The target was a POTRA domain-containing protein from the Bacteroidota/Chlorobiota group, possibly just one domain of it.

Target sequence: MKCRISLALFFAFTVAATASVDSCLAVLRPNLTIGEKDLLDVSERWSNMRRIEDAERETFLRNAGYADSTGSIPSKIRVDEIAGCIIGRESDTLEIRLFRVLGIEGTKDENVYVVTTSRQNIIARSLIASLQATCESTFLRACTMEDDGSIRVGQLRHDFDCEKDEFLRTEPLPGLTIRVRDDGSISETVEGE

Starting binder sequence: MNETGFTLEELLAMVHMLLSKFESNSDEKFKDNPEKKKESKEKIQELIDNGQYEELYKFLKSV

All structures and binding effects described here were computed rather than measured.

## Mutant 1: Binder Glu9 and Ala13

The edits were glutamate 9 to alanine and alanine 13 to histidine. Glu9 had touched the target's His158, while Ala13 had sat against His158, Phe160 and Phe167. The mutant was predicted to bind far worse, with no reliable pose. A histidine ring may have crowded this aromatic patch, though either edit could have been responsible.

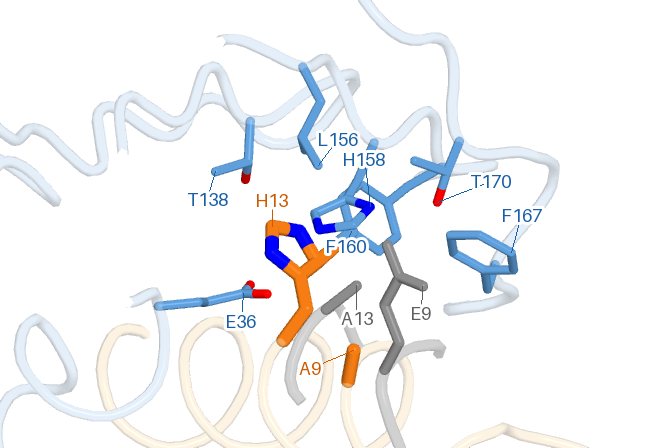
Alanine 13 to histidine and glutamate 9 to alanine near target His158, Phe160 and Phe167, with old side chains gray, new ones orange and target residues blue. Each close-up shows one of several predicted models, with close polar atoms joined by dashes; the text goes by what most predictions agree on, which may be fewer bonds.

## Mutant 2: Binder Glu10 and Met17

This mutant combined glutamate 10 to valine with methionine 17 to isoleucine. Glu10 had rested on the target's Phe167, and Met17 on Cys135, Phe160 and Asp165. Computed binding dropped steeply, and the binder's placement became uncertain. Branched isoleucine may not have fitted where flexible methionine had.

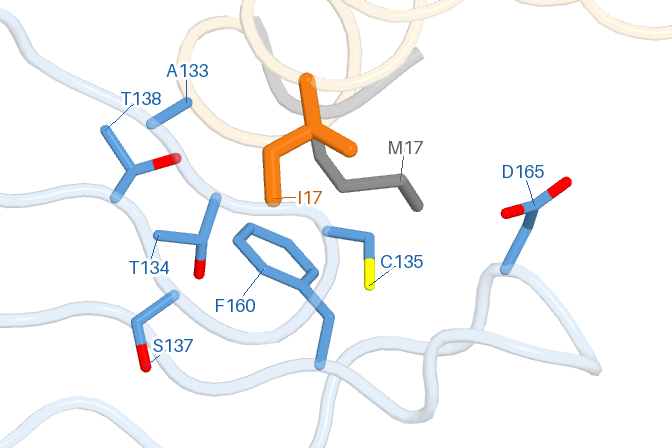
Methionine 17 to isoleucine beside target Cys135, Phe160 and Asp165.

## Mutant 3: Binder His16

Changing histidine 16 to alanine removed a ring that had touched the target's Glu36, Leu40 and Leu131. The mutant ranked level with the baseline, which was kept. Ala16 reached only Leu131, so the other contacts apparently mattered little.

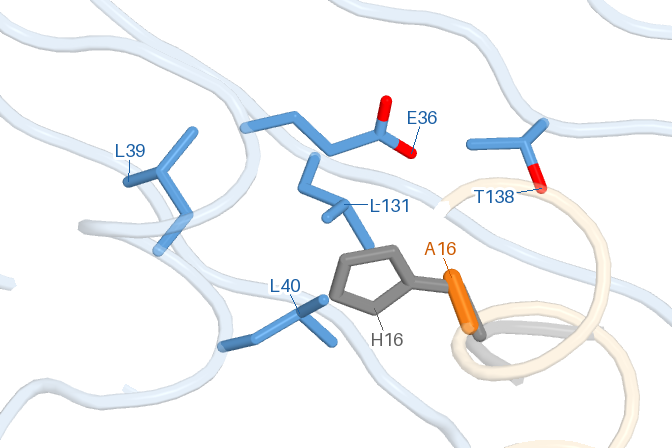
Histidine 16 to alanine near target Glu36, Leu40 and Leu131.

## Mutant 4: Binder Ala13 and Lys21

Here the edits were alanine 13 to lysine and lysine 21 to glutamate. Ala13 had faced the target's aromatic patch. Lys21 had lain against Cys135 and Cys162, hydrogen-bonded to the Cys162 backbone and formed a salt bridge with Asp165. A much weaker binder was expected, and no dependable complex emerged. Crowding at position 13 and repulsion between Glu21 and Asp165 were both plausible causes.

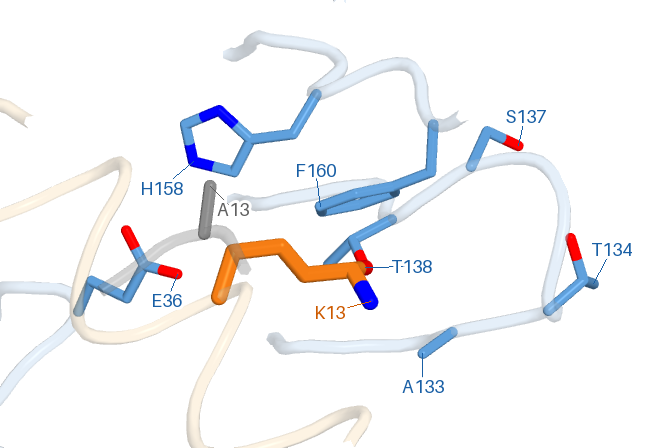
Alanine 13 to lysine near target Thr138, His158 and Phe160.

## Mutant 5: Binder Leu12

The edit leucine 12 to methionine replaced a residue that had only grazed the target's Glu36, Lys37 and Leu40. Computed binding hardly moved, and the baseline stayed. Met12 settled against Glu36 and Leu40, but this closer fit brought no evident gain.

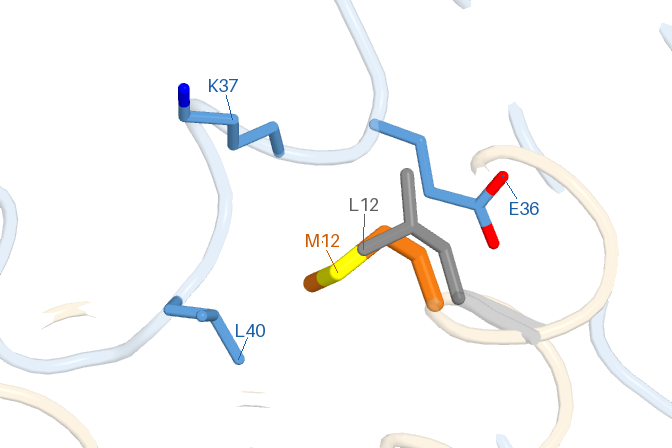
Leucine 12 to methionine beside target Glu36, Lys37 and Leu40.

## Mutant 6: Binder Ser20 and Ser26

The edits were serine 20 to alanine and serine 26 to alanine. Ser20 had touched the target's Ala133 and Thr134 and hydrogen-bonded to the Ala133 backbone; Ser26 had made no lasting contact. This mutant was predicted to bind better and became the baseline.

Ala20 kept both neighbors without the hydrogen bond. Elsewhere, binder Leu19 met target Lys108, binder Asp49 bonded to target Ser43, and binder Ser24 lost its bond to target Gly106. Alanine favors helices, so either edit may have steadied the first helix.

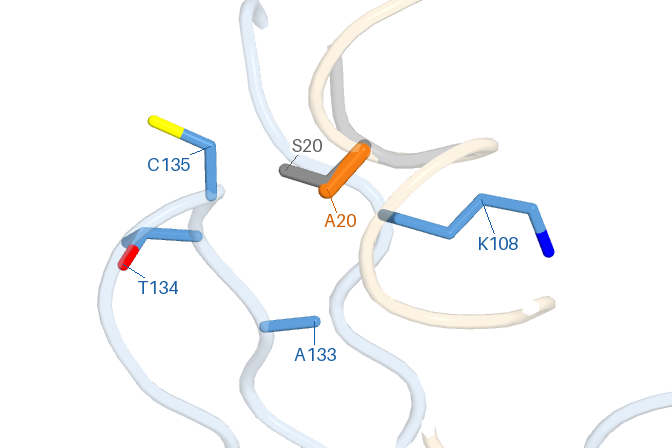
Serine 20 to alanine against target Ala133 and Thr134.

## Mutant 7: Binder Glu9 and Leu18

This mutant paired glutamate 9 to lysine with leucine 18 to phenylalanine. Glu9 had brushed the target's Glu36, Leu156 and His158, and Leu18 had leaned on Asp165. It ranked far lower. Lys9 skimmed His158 and Phe18 still met Asp165, but binder Met14 and Lys21 lost packing against Asp165 and Cys162, respectively. The larger ring may have disturbed these neighbors, though the charge reversal could also have mattered.

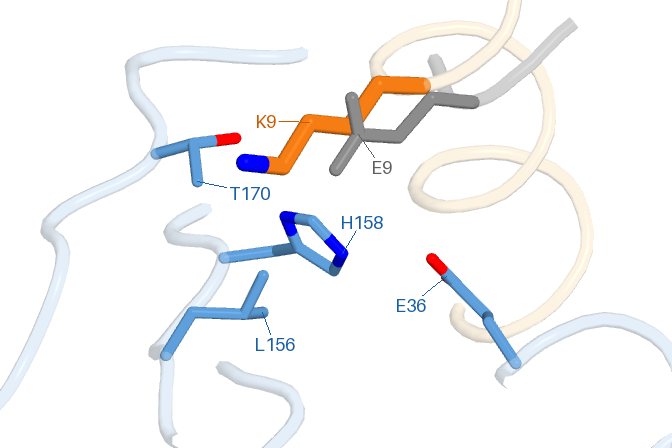
Glutamate 9 to lysine near target Glu36, Leu156 and His158.

## Mutant 8: Binder Leu18 and Lys21

The edits leucine 18 to asparagine and lysine 21 to histidine altered residues that had both contacted the target's Asp165, with Lys21 also holding Cys135 and Cys162. Computed binding went down sharply. Asn18 hydrogen-bonded to Asp165, as did binder Tyr57, and binder Lys61 formed a salt bridge with it. His21, however, scarcely reached the cysteines. The new bonds apparently could not replace lysine's reach and backbone hydrogen bond, or leucine's packing.

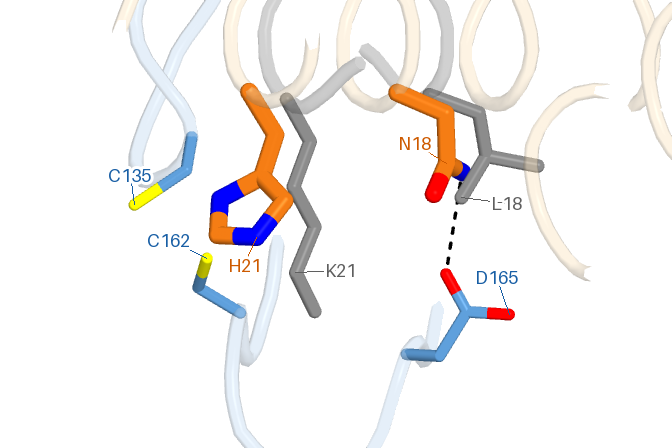
Lysine 21 to histidine and leucine 18 to asparagine near target Cys135, Cys162 and Asp165.

## Mutant 9: Binder Met17

The sole edit, methionine 17 to arginine, changed the residue lying against the target's Cys135, Phe160 and Asp165. The mutant was predicted to bind much worse and could not be placed reliably. Despite the nearby aspartate, this site probably needed a slim, nonpolar side chain.

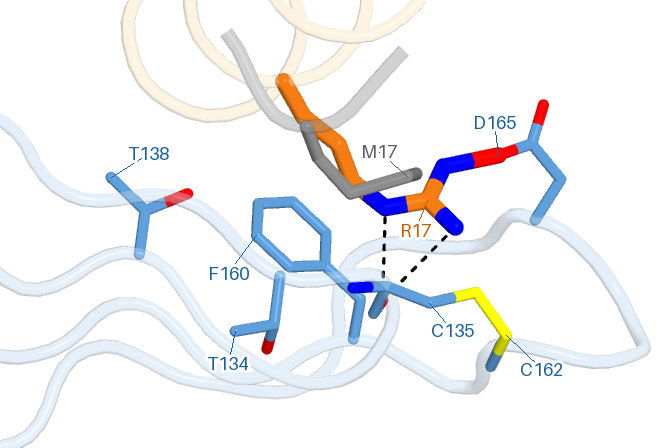
Methionine 17 to arginine among target Cys135, Phe160 and Asp165.

## Mutant 10: Binder Met14 and Lys21

This mutant carried methionine 14 to lysine and lysine 21 to leucine. Met14 had covered the target's Phe160, Asp165, Glu166 and Phe167, while Lys21 had bonded to Cys162 and Asp165. It ranked far below the baseline, without a trustworthy pose. Likely causes were the charge placed against the phenylalanines and leucine's inability to make lysine's polar bonds.

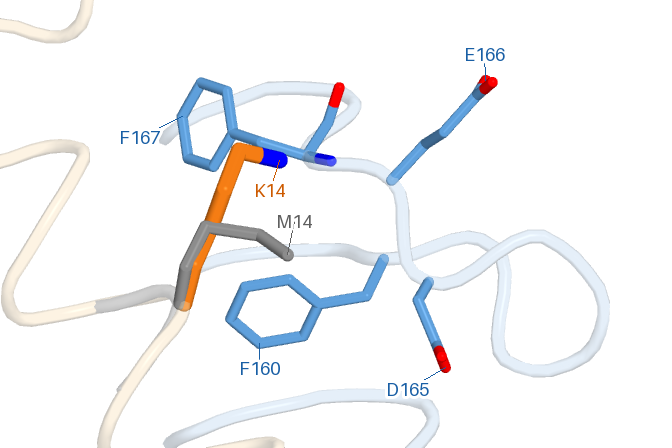
Methionine 14 to lysine, laid onto the baseline's pose, near target Phe160, Glu166 and Phe167.

## Mutant 11: Binder Leu18 and Tyr53

The edits were leucine 18 to isoleucine and, on the third helix, tyrosine 53 to arginine. Leu18 had touched the target's Asp165; Tyr53 had touched Lys37 and Leu40 and hydrogen-bonded to Asp41. Predicted binding was about equal, so the baseline stood. Ile18 and Arg53 only skimmed the target, while binder Ile48 reached Val42 and binder Lys61 paired with Asp165. The lost contacts were perhaps minor, or offset by these.

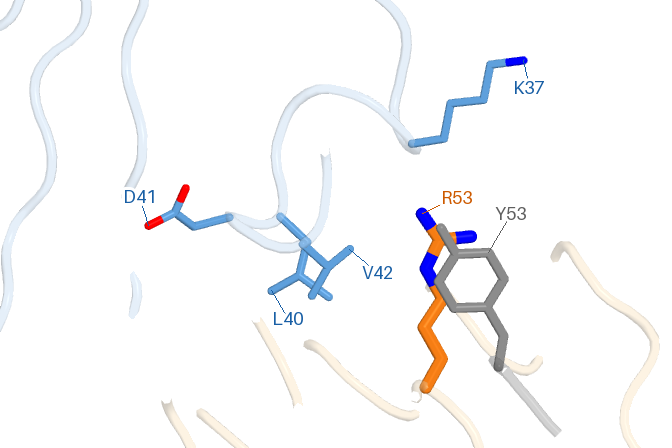
Tyrosine 53 to arginine near target Lys37, Leu40 and Asp41.

## Mutant 12: Binder Glu10 and Leu12

Here glutamate 10 to isoleucine accompanied leucine 12 to methionine. Glu10 had rested on the target's Phe167, and Leu12 on Glu36 and Lys37. The mutant was expected to be a stronger binder, and both edits entered the baseline. Ile10 offered Phe167 a nonpolar partner, and Met12 extended to Leu40. Met12 alone had been neutral on the starting design, which pointed toward Ile10, although that edit was not tested separately.

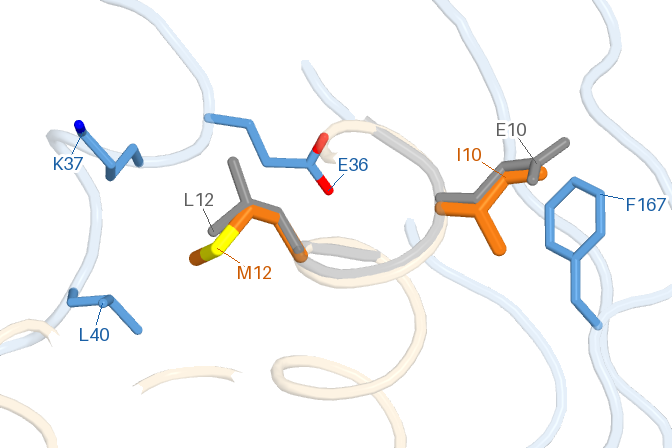
Leucine 12 to methionine and glutamate 10 to isoleucine beside target Glu36, Lys37, Leu40 and Phe167.

## Mutant 13: Binder Leu8

The edit leucine 8 to tryptophan enlarged a first-helix residue that had made no consistent contact with the target. Computed binding went up, and Trp8 was carried forward. Its ring lay against the target's Lys37, Leu40 and Asp41, and binder Glu9 gained a salt bridge with Lys37, though a few contacts were lost elsewhere. Tryptophan probably covered helical surface that leucine could not reach.

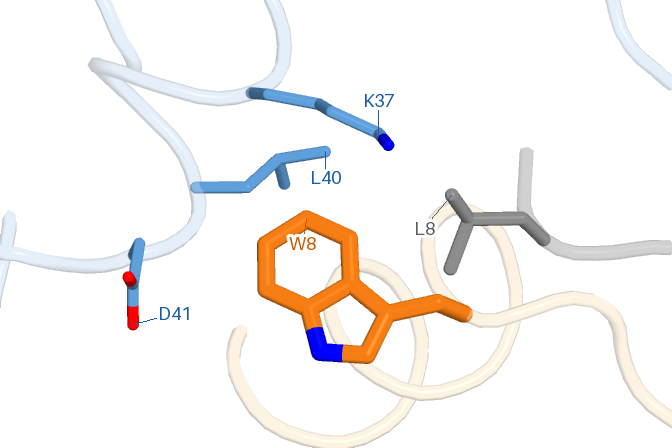
Leucine 8 to tryptophan beside target Lys37, Leu40 and Asp41.

## Mutant 14: Binder His16

The edit histidine 16 to alanine was repeated on the current baseline, where His16 had touched the target's Leu40, Lys108 and Leu131 and hydrogen-bonded to the Leu40 backbone. The ranking was essentially unchanged, and histidine stayed. Ala16 met only Lys108, again suggesting that the ring was dispensable.

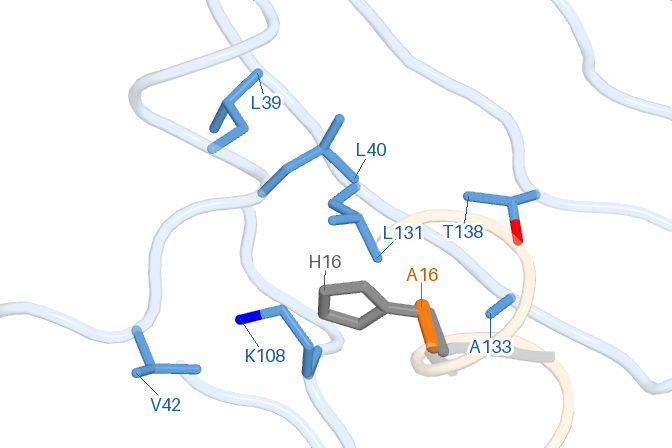
Histidine 16 to alanine near target Leu40, Lys108 and Leu131.

## Mutant 15: Binder Leu18 and Glu23

The edits were leucine 18 to aspartate and glutamate 23 to lysine. Leu18 had leaned on the target's Asp165, and Glu23 had grazed Glu105 and Gly106. Far weaker binding was predicted, with no credible pose. Repulsion between Asp18 and Asp165 was a likely cause, though Lys23 could not be excluded.

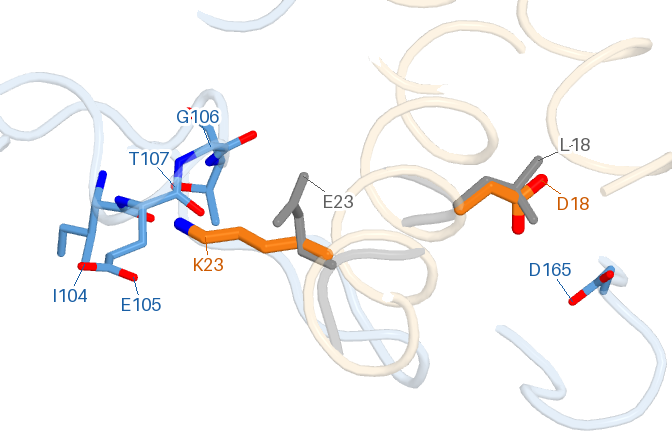
Glutamate 23 to lysine and leucine 18 to aspartate, laid onto the baseline's pose, near target Glu105, Gly106 and Asp165.

## Mutant 16: Binder Glu9 and Met12

This mutant joined glutamate 9 to tyrosine with methionine 12 to tryptophan. Glu9 had touched the target's Glu36, Lys37 and Leu40, forming a salt bridge with Lys37, and Met12 had touched Leu40. It ranked much lower. Tyr9 merely brushed Glu36, Trp12 lay on Lys37 and Leu40, and binder Trp8 lost Leu40 and Asp41. The salt bridge was gone, and the tryptophans probably competed for one surface.

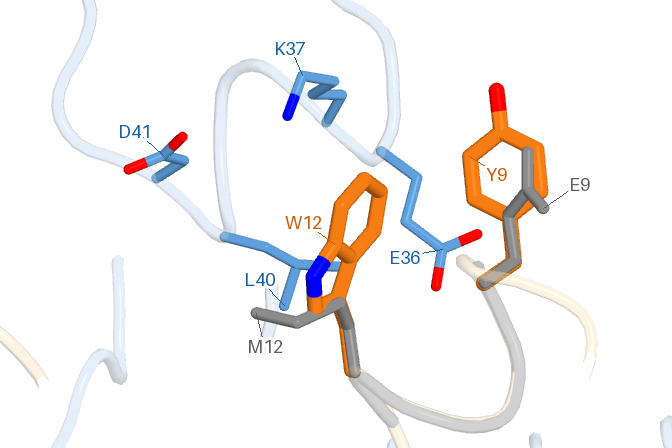
Glutamate 9 to tyrosine and methionine 12 to tryptophan beside target Glu36, Lys37, Leu40 and Asp41.

## Mutant 17: Binder Met12 and Gln45

The edits were methionine 12 to valine and glutamine 45 to alanine. Met12 had touched the target's Leu40, whereas Gln45, on the second helix, had lacked a stable contact. The mutant was predicted to bind worse. Val12 met Glu36 and Lys37 instead, Ala45 stayed clear, and binder Trp8 again lost Leu40 and Asp41. The shorter valine may have shifted the helix, though its effect was not isolated.

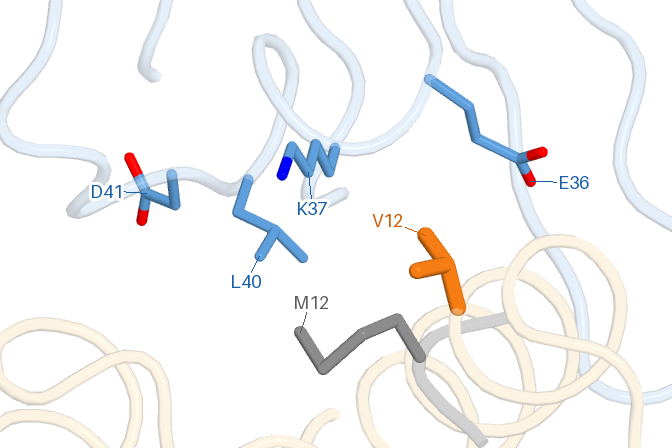
Methionine 12 to valine near target Glu36, Lys37 and Leu40.

## What the predictions favored

Mutant 13 was the best overall, carrying Trp8, Ile10, Met12, Ala20 and Ala26. It ranked far above the start and had a confidently predicted interface.

Final binder sequence: MNETGFTWEILMAMVHMLLAKFESNADEKFKDNPEKKKESKEKIQELIDNGQYEELYKFLKSV

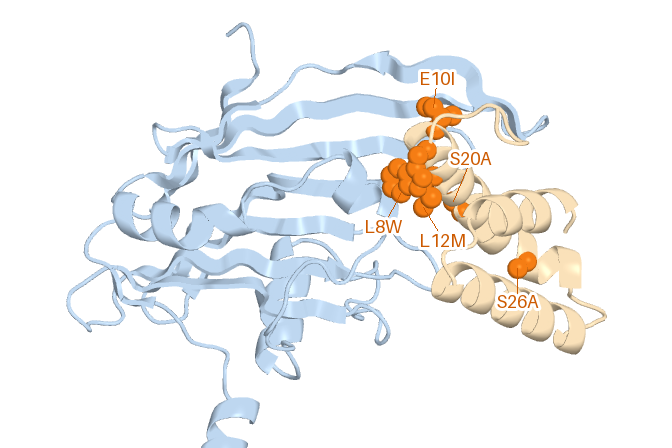
The final complex, with the target pale blue, the binder pale orange and side chains that differ from the start as orange spheres.

The binder's first helix carried the interface. Against the target's Lys37, Leu40 and Asp41, the predictions favored a large aromatic at position 8, alongside glutamate at 9 and flexible methionine at 12. Against His158, Phe160 and Phe167, they favored nonpolar Ile10 and Met14 with a small residue at 13. Farther along, they favored methionine at 17 by Cys135, leucine or isoleucine at 18, alanine at 20 by Ala133, and lysine at 21 to bond with Cys162 and Asp165. Binder His16 and Tyr53 appeared replaceable.

The clearest thing to avoid was arginine at 17. Paired edits also argued, less directly, against bulk at 13, charge at 14, branching at 17, an acid at 18, any loss of Lys21, and changes at 9 or 12 that displaced Trp8.